# Binding the helical face of an LprI-domain protein

An arginine, able both to donate hydrogen bonds and to offer a long flank for packing, sits beside a hydrophobic patch on the target, the lysozyme inhibitor LprI N-terminal domain-containing protein of Methyloceanibacter methanicus. All structures and binding outcomes here are computer predictions, not measurements.

Target: MLIVAWLLSLSVLSANADPEDGPDRLEAANKVIKKKSEELRTRCLENPDIYLPSDAPDYLQGELYERFCWCYGVNSARMGMAELIRKGADGVKSVRTADRYAHAKCYQQAVELGKQQ

Starting 93-residue minibinder: MDKKIDELLSEDVVKFFEKVASKDPEAKELYDELKEKIWELMEEAKEEEKEKLQNVFNILYIVAEGGPAFFPGGKVDEEYIKKLLKKLIKKLD

This is the structural model for those sequences.
């Protein structure tokens, strides 16, 4: 499902590169990033058993977990869109890698923020 | 805040895009400067202002990561970029 949704986004960005179309592609990319980040954030918030590793610290709850999900959603969306812009359809495989990287980085940041609180 | 955002973004962002399109290595330094300025504004921003700044950062991120491939032919339409940035900041249009 996530891969199919990303493939549908390619039609918005896959036009032959006419210089006059660049700013429209940027606006479209921003809209996709916002929509996708909200979807990923919501899925993360609804599924902590999936998005938290089994050894996650107990303090990753409540507001801190919400911050983690927000970080994850926006960064996965940004990185995924960048891969599709650079690679077109070939970038779909890289979107999954970007998602894992965003998850790992945001998880690490949330763990460290929780230690400081 | 809107005046600070508009002043920051109307000239420096266009310059950044032009440097990316021309493969100018200074693009990375300007991107890092813009990123720091956006971060500083985020610390003072209210929730609505944070959304505007995130829209701008999304665009900067995409251009930085896509590089010259995002501007085939090496051309940047300055007037259109300024229009886009105003749209992202004002939530009008």
């Amino acid at each position: 499902m996530l891969i199919v949704a990303w493939l549908l986004s390619l039609s918005v960005l896959s036009a032959n590169a006419d210089p006059e179309d660049g700013p429209d592609r940027l606006e479209a990319a921003n809209k996709v990033i916002k929509k996708k980040s909200e979807e990923l954030r919501t899925r993360c918030l609804e599924n902590p058993d999936i998005y938290l590793p089994s050894d996650a610290p107990d303090y990753l709850q409540g507001e801190l977990y919400e911050r983690f999900c927000w970080c994850y959603g926006v960064n996965s969306a940004r990185m995924g869109m960048a891969e599709l812009i650079r690679k077109g359809a070939d970038g779909v495989k890289s979107v999954r890698t970007a998602d894992r990287y965003a998850h790992a980085k945001c998880y690490q940041q949330a763990v460290e923020l929780g230690k400081q609180q | 805040m809107d005046k600070k955002i508009d002043e920051l973004l109307s000239e420096d962002v266009v310059k950044f895009f032009e440097k990316v399109a021309s493969k100018d290595p200074e693009a990375k330094e300007l991107y890092d400067e813009l990123k720091e300025k956006i971060w500083e504004l985020m610390e003072e921003a209210k929730e609505e202002e944070k959304e505007k700044l995130q829209n701008v950062f999304n665009i900067l991120y995409i251009v930085a990561e896509g590089g010259p491939a995002f501007f085939p032919g090496g051309k940047v339409d300055e007037e259109y970029i300024k229009k886009l940035l105003k749209k992202l900041i004002k939530k009008l249009d």

Replacements are always in the binder, and each design is made from the best so far, the incumbent.

## Helix 3 and the following loop

Loop residue F70 lies against target R25, L26 and I85, while I81 in helix 4 grazes target P23 and L26. Is F70Y+I81Y a stronger or weaker binder?

Prediction: Weaker, with no reliable pose. Either added hydroxyl may suit these largely nonpolar surroundings poorly.

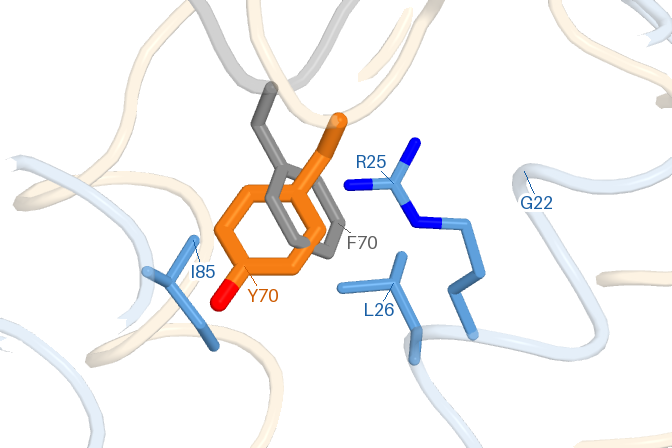
F70Y beside target R25, L26 and I85, with the old side chain gray, the new orange and target residues blue. Each close-up shows one of several predicted models, with close polar atoms joined by dashes; the text follows the consensus of the predictions, so the two can differ.

In helix 3, Y61 rests on target R78 and M79, and E65 on target A82. Would Y61L+E65D likely compromise the hold?

Prediction: Yes, severely, leaving no dependable pose. Both shorter side chains may fall short of their partners.

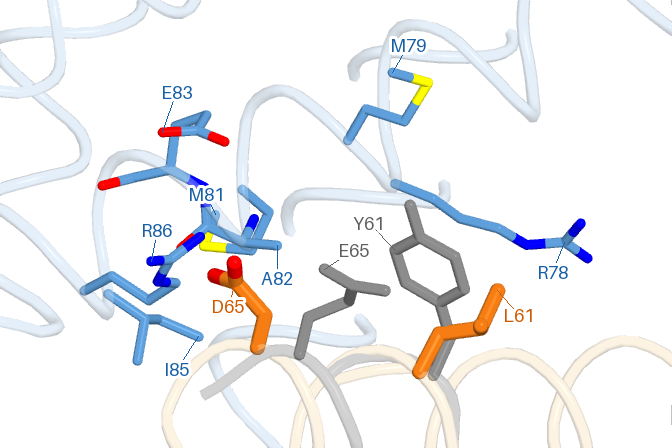
Y61L+E65D laid onto the incumbent's pose, near target R78, M79 and A82.

E51, also in helix 3, forms a salt bridge with target K34. Does binding go up, down or stay flat after E51Y+Y61R+E65Q?

Prediction: Far down, and the binder cannot be placed confidently. Losing the bridge could hurt, as could bringing an arginine near target R78.

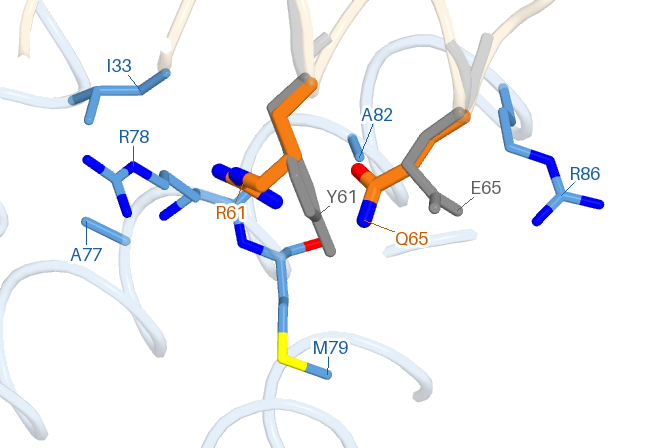
Y61R+E65Q laid onto the incumbent's pose, near target R78, M79 and A82.

Along that helix, Q54 touches target W70, and N58 hydrogen-bonds to target N30 and R78 while touching I33. Does E51D+Q54L+N58Q make the binder less sticky?

Prediction: Yes, much less, with no trustworthy pose. Glutamine may be too long for N58's bonds, though the other replacements could contribute.

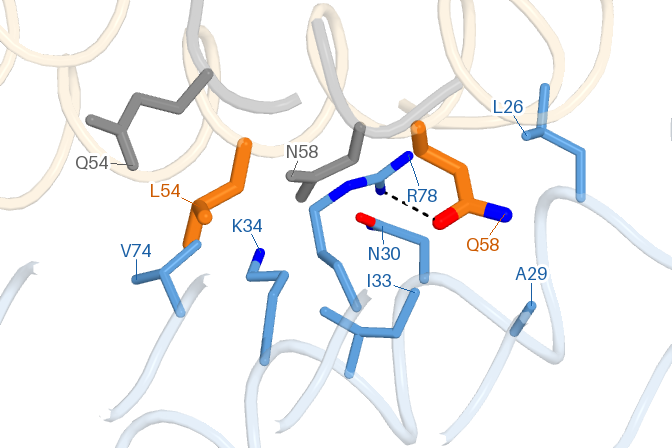
N58Q and Q54L among target N30, I33 and R78.

Is N58D+F70P, which alters both that bonding asparagine and the loop's ring over target L26, stronger or weaker?

Prediction: Far weaker, and the pose is uncertain. Aspartate lacks the amide's hydrogen-bond donor and proline loses the ring's surface; either might be responsible.

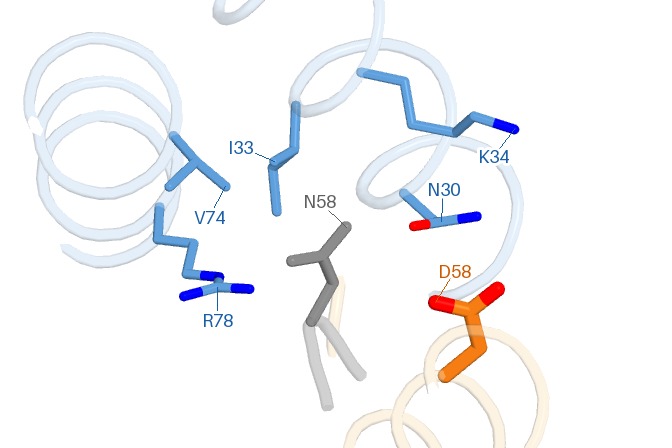
N58D laid onto the incumbent's pose, near target N30 and R78.

## The edges of the hydrophobic patch

F57 in helix 3 leans on target R78, while loop residue G66 has no lasting contact. Would F57M+G66A compromise the hold?

Prediction: Unlikely; it probably tightens, and this becomes the incumbent. A66 meets target I85 and R86, M57 only brushes R78, and Q54 gains a hydrogen bond to R78, though E65 leaves target A82. The added methyl may fill a gap, but neither replacement is isolated.

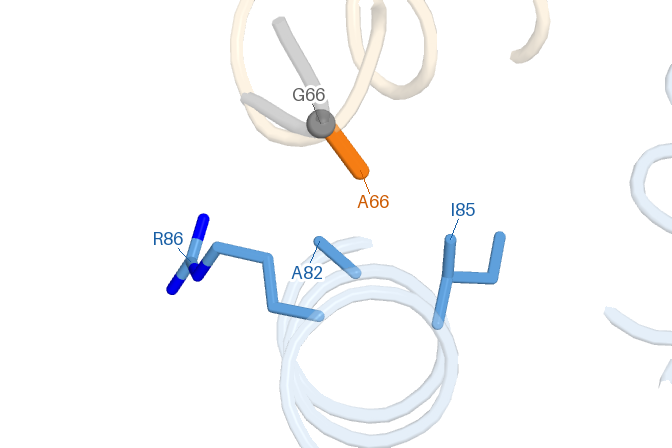
G66A beside target A82, I85 and R86.

Besides that bond from Q54, the incumbent has a salt bridge and backbone hydrogen bond between E65 and target R86; D6 in helix 1 has no regular partner. Up, down or flat after D6E+Q54N+E65S?

Prediction: About flat, so the incumbent stays. N54 keeps the bond to target R78 and touches W70, S65 skims target A82 and R86, and E6 stays clear. The bridge appears dispensable.

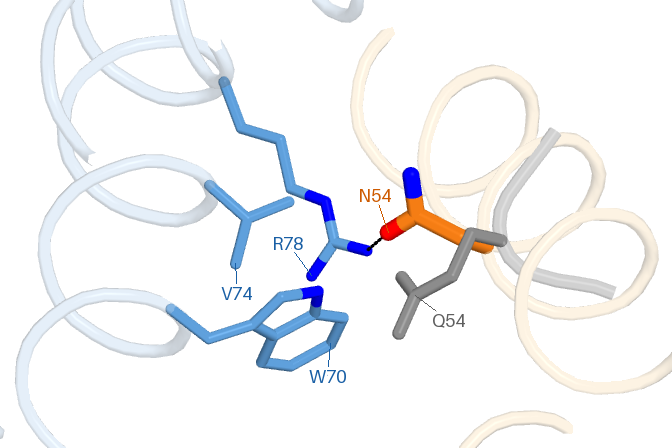
Q54N near target W70, V74 and R78.

K87 in helix 4 is salt-bridged to target E27, and loop residue V76 makes no steady contact. With E65S+V76A+K87F, which also removes the bridge to target R86, is the binder less sticky?

Prediction: No, stickier, and all three are carried forward. F87 lies on target E27 and N30, S65 again skims the surface, and A76 stays clear. Binder Y80 gains a hydrogen bond to target P19's backbone, and L84 meets target G22 and P23. The ring's packing plausibly helps, though it is not isolated.

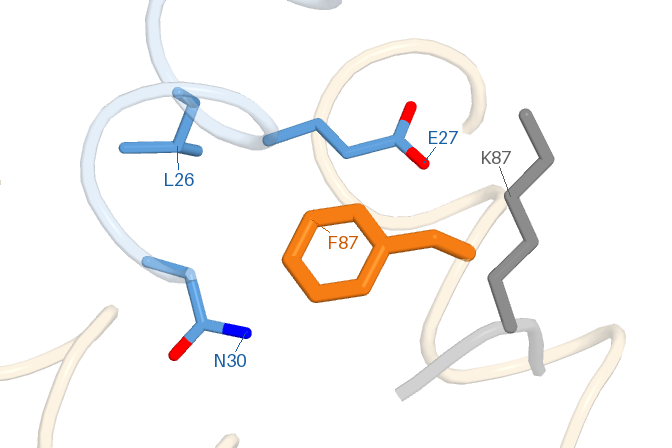
K87F beside target L26, E27 and N30.

Loop residue A69 grazes target R25 and I85, and K83 in helix 4 rests on target P23. Is A69R+K83I stronger or weaker?

Prediction: Much weaker. R69 only brushes target A15, and I83 scarcely reaches P23. Despite gains elsewhere, binder N55 stops packing on target N30, and I62 trades target M81 and A82 for A29. Repulsion from target R25 may shift the binder.

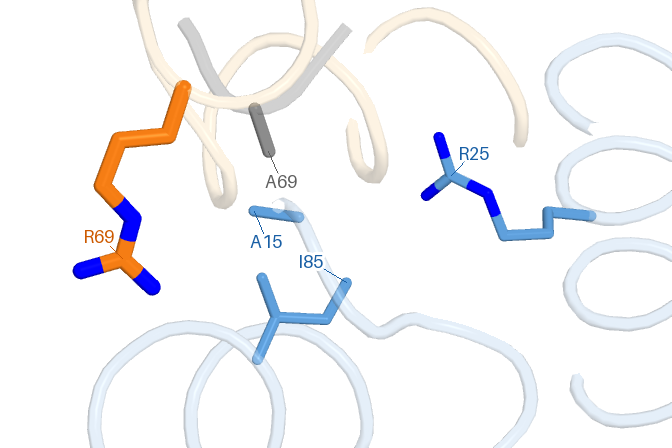
A69R near target A15, R25 and I85.

## Supporting positions and central contacts

Loop residue P68 has no consistent target contact. Would P68G compromise the hold?

Prediction: Yes, badly, and no clear pose emerges. Contacts do not explain this; proline may stiffen a loop that glycine leaves floppy.

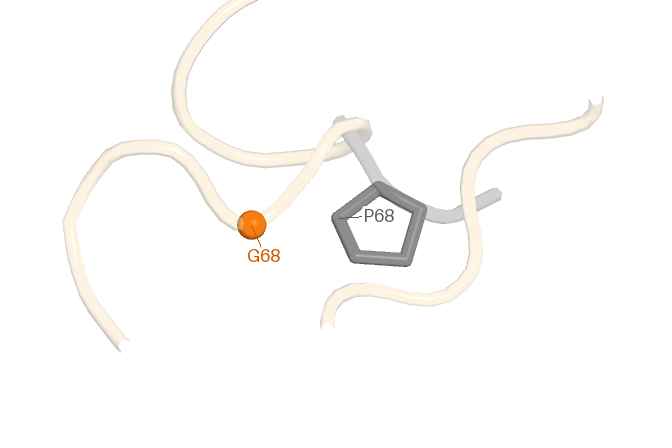
P68G laid onto the incumbent's pose, with no target residue close enough to draw.

M57 just reaches target R78. Up, down or flat after M57Y?

Prediction: Sharply down. Y57 packs against the arginine, while binder L84 loses target G22. The contacts explain little, but a bulky ring may seat the helix less well.

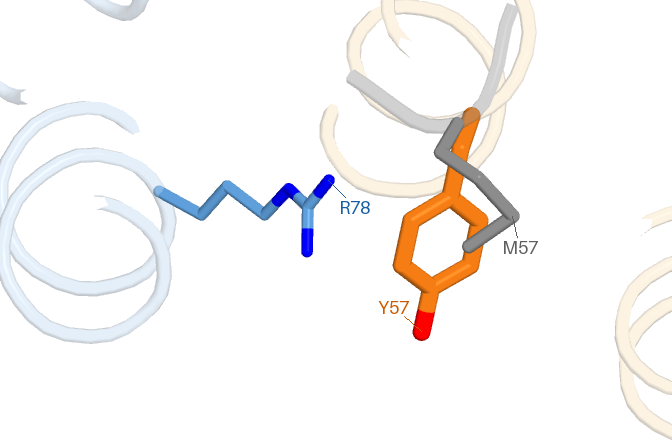
M57Y beside target R78.

I59 in helix 3 covers target L26 and N30, loop residue P72 touches target P19, and K83 touches target P23. Does I59Q+P72N+K83E reduce stickiness?

Prediction: Yes, greatly, with no credible pose. A polar amide against leucine is one plausible cost, and a looser loop another.

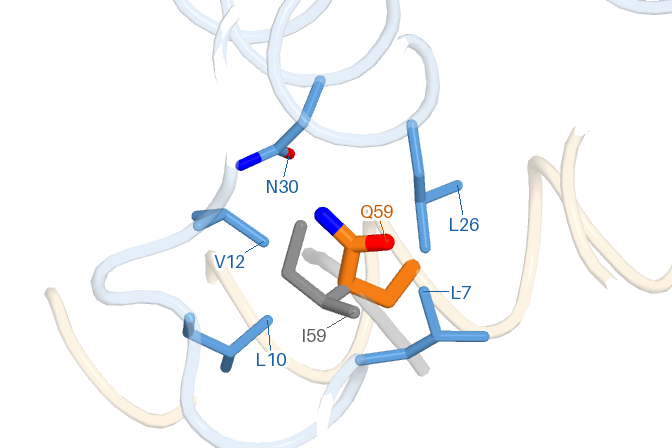
I59Q near target L26 and N30.

F17 in helix 1, initially against target L26, now has no steady contact. Is F17L stronger or weaker?

Prediction: Stronger, making it the incumbent. L17 also stays off the target, but F87 gains target L26 as L84 loses target G22. Repacking within the binder may be the cause.

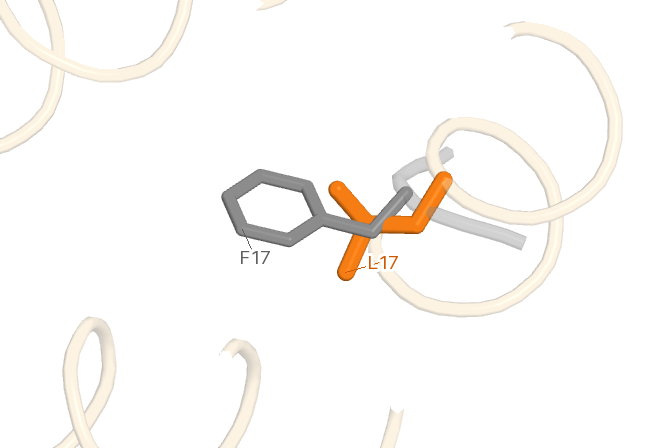
F17L, with no target residue close enough to draw.

In the loop, A66 sits on target I85, and A69 makes a backbone hydrogen bond with target R25. Would A66E+A69F compromise the hold?

Prediction: Yes, heavily. E66 contacts target A82 and I85 and salt-bridges R86; F69 keeps the backbone bond and reaches target I85 and R86. Yet Q54 loses its bond to target R78, suggesting that the added bulk displaces helix 3.

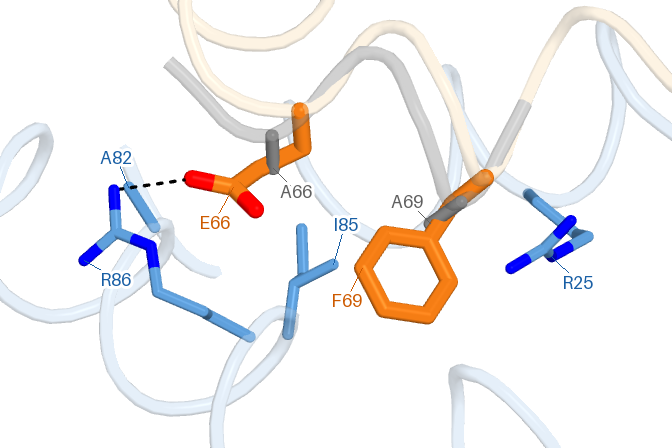
A66E+A69F among target R25, A82, I85 and R86.

N58 still bonds to target N30 and R78, V63 in helix 3 touches target L26, and Y80 in helix 4 skims target P19, E20 and G22. Up, down or flat after N58D+V63E+Y80F?

Prediction: Steeply down, without a convincing pose. Burying charge against leucine is probably costly, and D58 may add to the penalty.

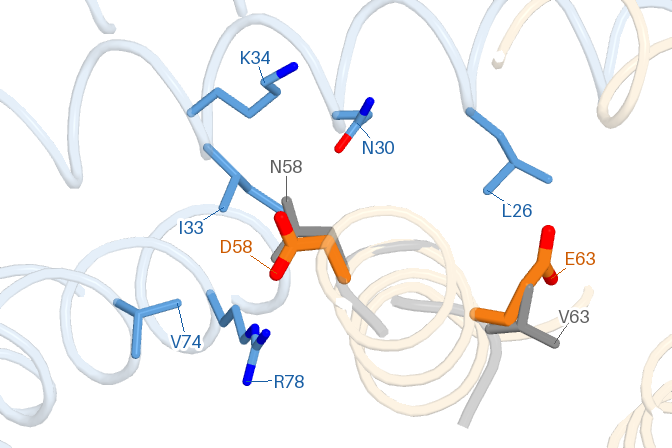
N58D and V63E laid onto the incumbent's pose, near target L26, N30 and R78.

## Helices 3 and 4 across the target face

I62 nestles among target L26, I33, M81, A82 and I85. L84 touches target P23, and K91 salt-bridges target E27. Does I62N+L84T+K91I make the binder less sticky?

Prediction: Yes, far less, and its placement is unresolved. Asparagine in that hydrophobic hollow is a likely cause, though all three contacts change.

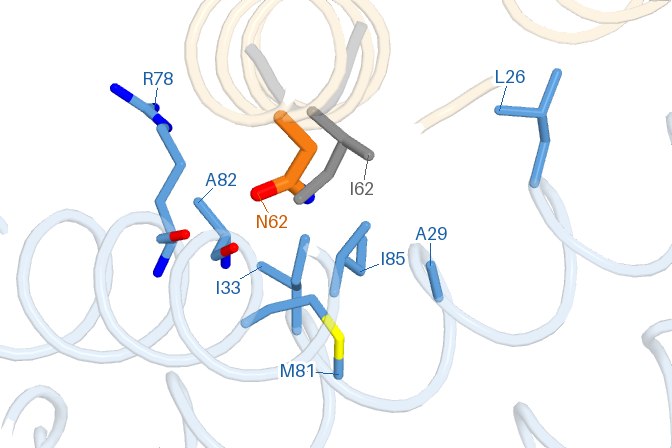
I62N among target L26, I33, M81 and I85.

N55 hydrogen-bonds to target N30 and K34, while F87 covers target P23, L26 and E27. Is N55D+F87N stronger or weaker?

Prediction: Far weaker. D55 keeps the N30 bond and salt-bridges K34, but N87 loses steady contact and Q54 releases target R78. The new bridge apparently cannot offset the missing ring.

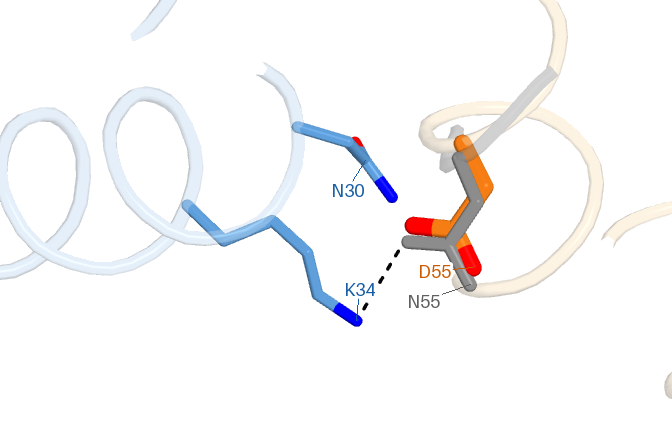
N55D beside target N30 and K34.

Would F87N alone, removing that same ring, compromise the hold?

Prediction: Yes, greatly. N87 only grazes target E27, and Q54 again releases target R78, although L84 gains target L26. This replacement suffices for a large loss, probably by uncovering nonpolar surface.

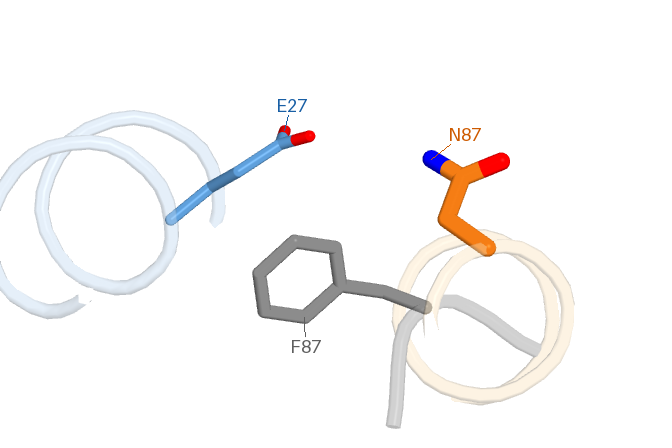
F87N near target E27, with the old binder laid onto the new pose.

## What the target wants

The best design carries F17L+F57M+E65S+G66A+V76A+K87F. It has a confidently modelled interface and is predicted to bind far better than the start.

Final sequence: MDKKIDELLSEDVVKFLEKVASKDPEAKELYDELKEKIWELMEEAKEEEKEKLQNVMNILYIVASAGPAFFPGGKADEEYIKKLLKFLIKKLD

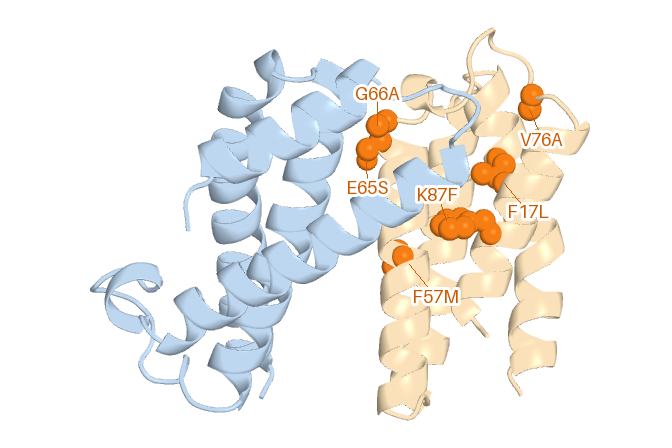
The final complex, with the target pale blue, the binder pale orange and changed side chains as orange spheres.

The predictions favor hydrophobic cover around target L26 and I85, supplied by binder I59, I62, V63, F70 and F87, with Y61 over target R78 and M79. Alongside, they favor neutral amides at binder 54, 55 and 58, bonding to target N30, K34 and R78. Binder E51 and K91 provide flanking salt bridges to target K34 and E27. Many of these preferences rest on combined replacements.

Single replacements give firmer support to leucine over phenylalanine at binder 17, methionine over tyrosine at 57, proline over glycine at 68 and phenylalanine over asparagine at 87. The predictions also lean toward small residues at binder 66 and 69, and against polar groups on the hydrophobic patch or extra salt bridges gained at the expense of fit.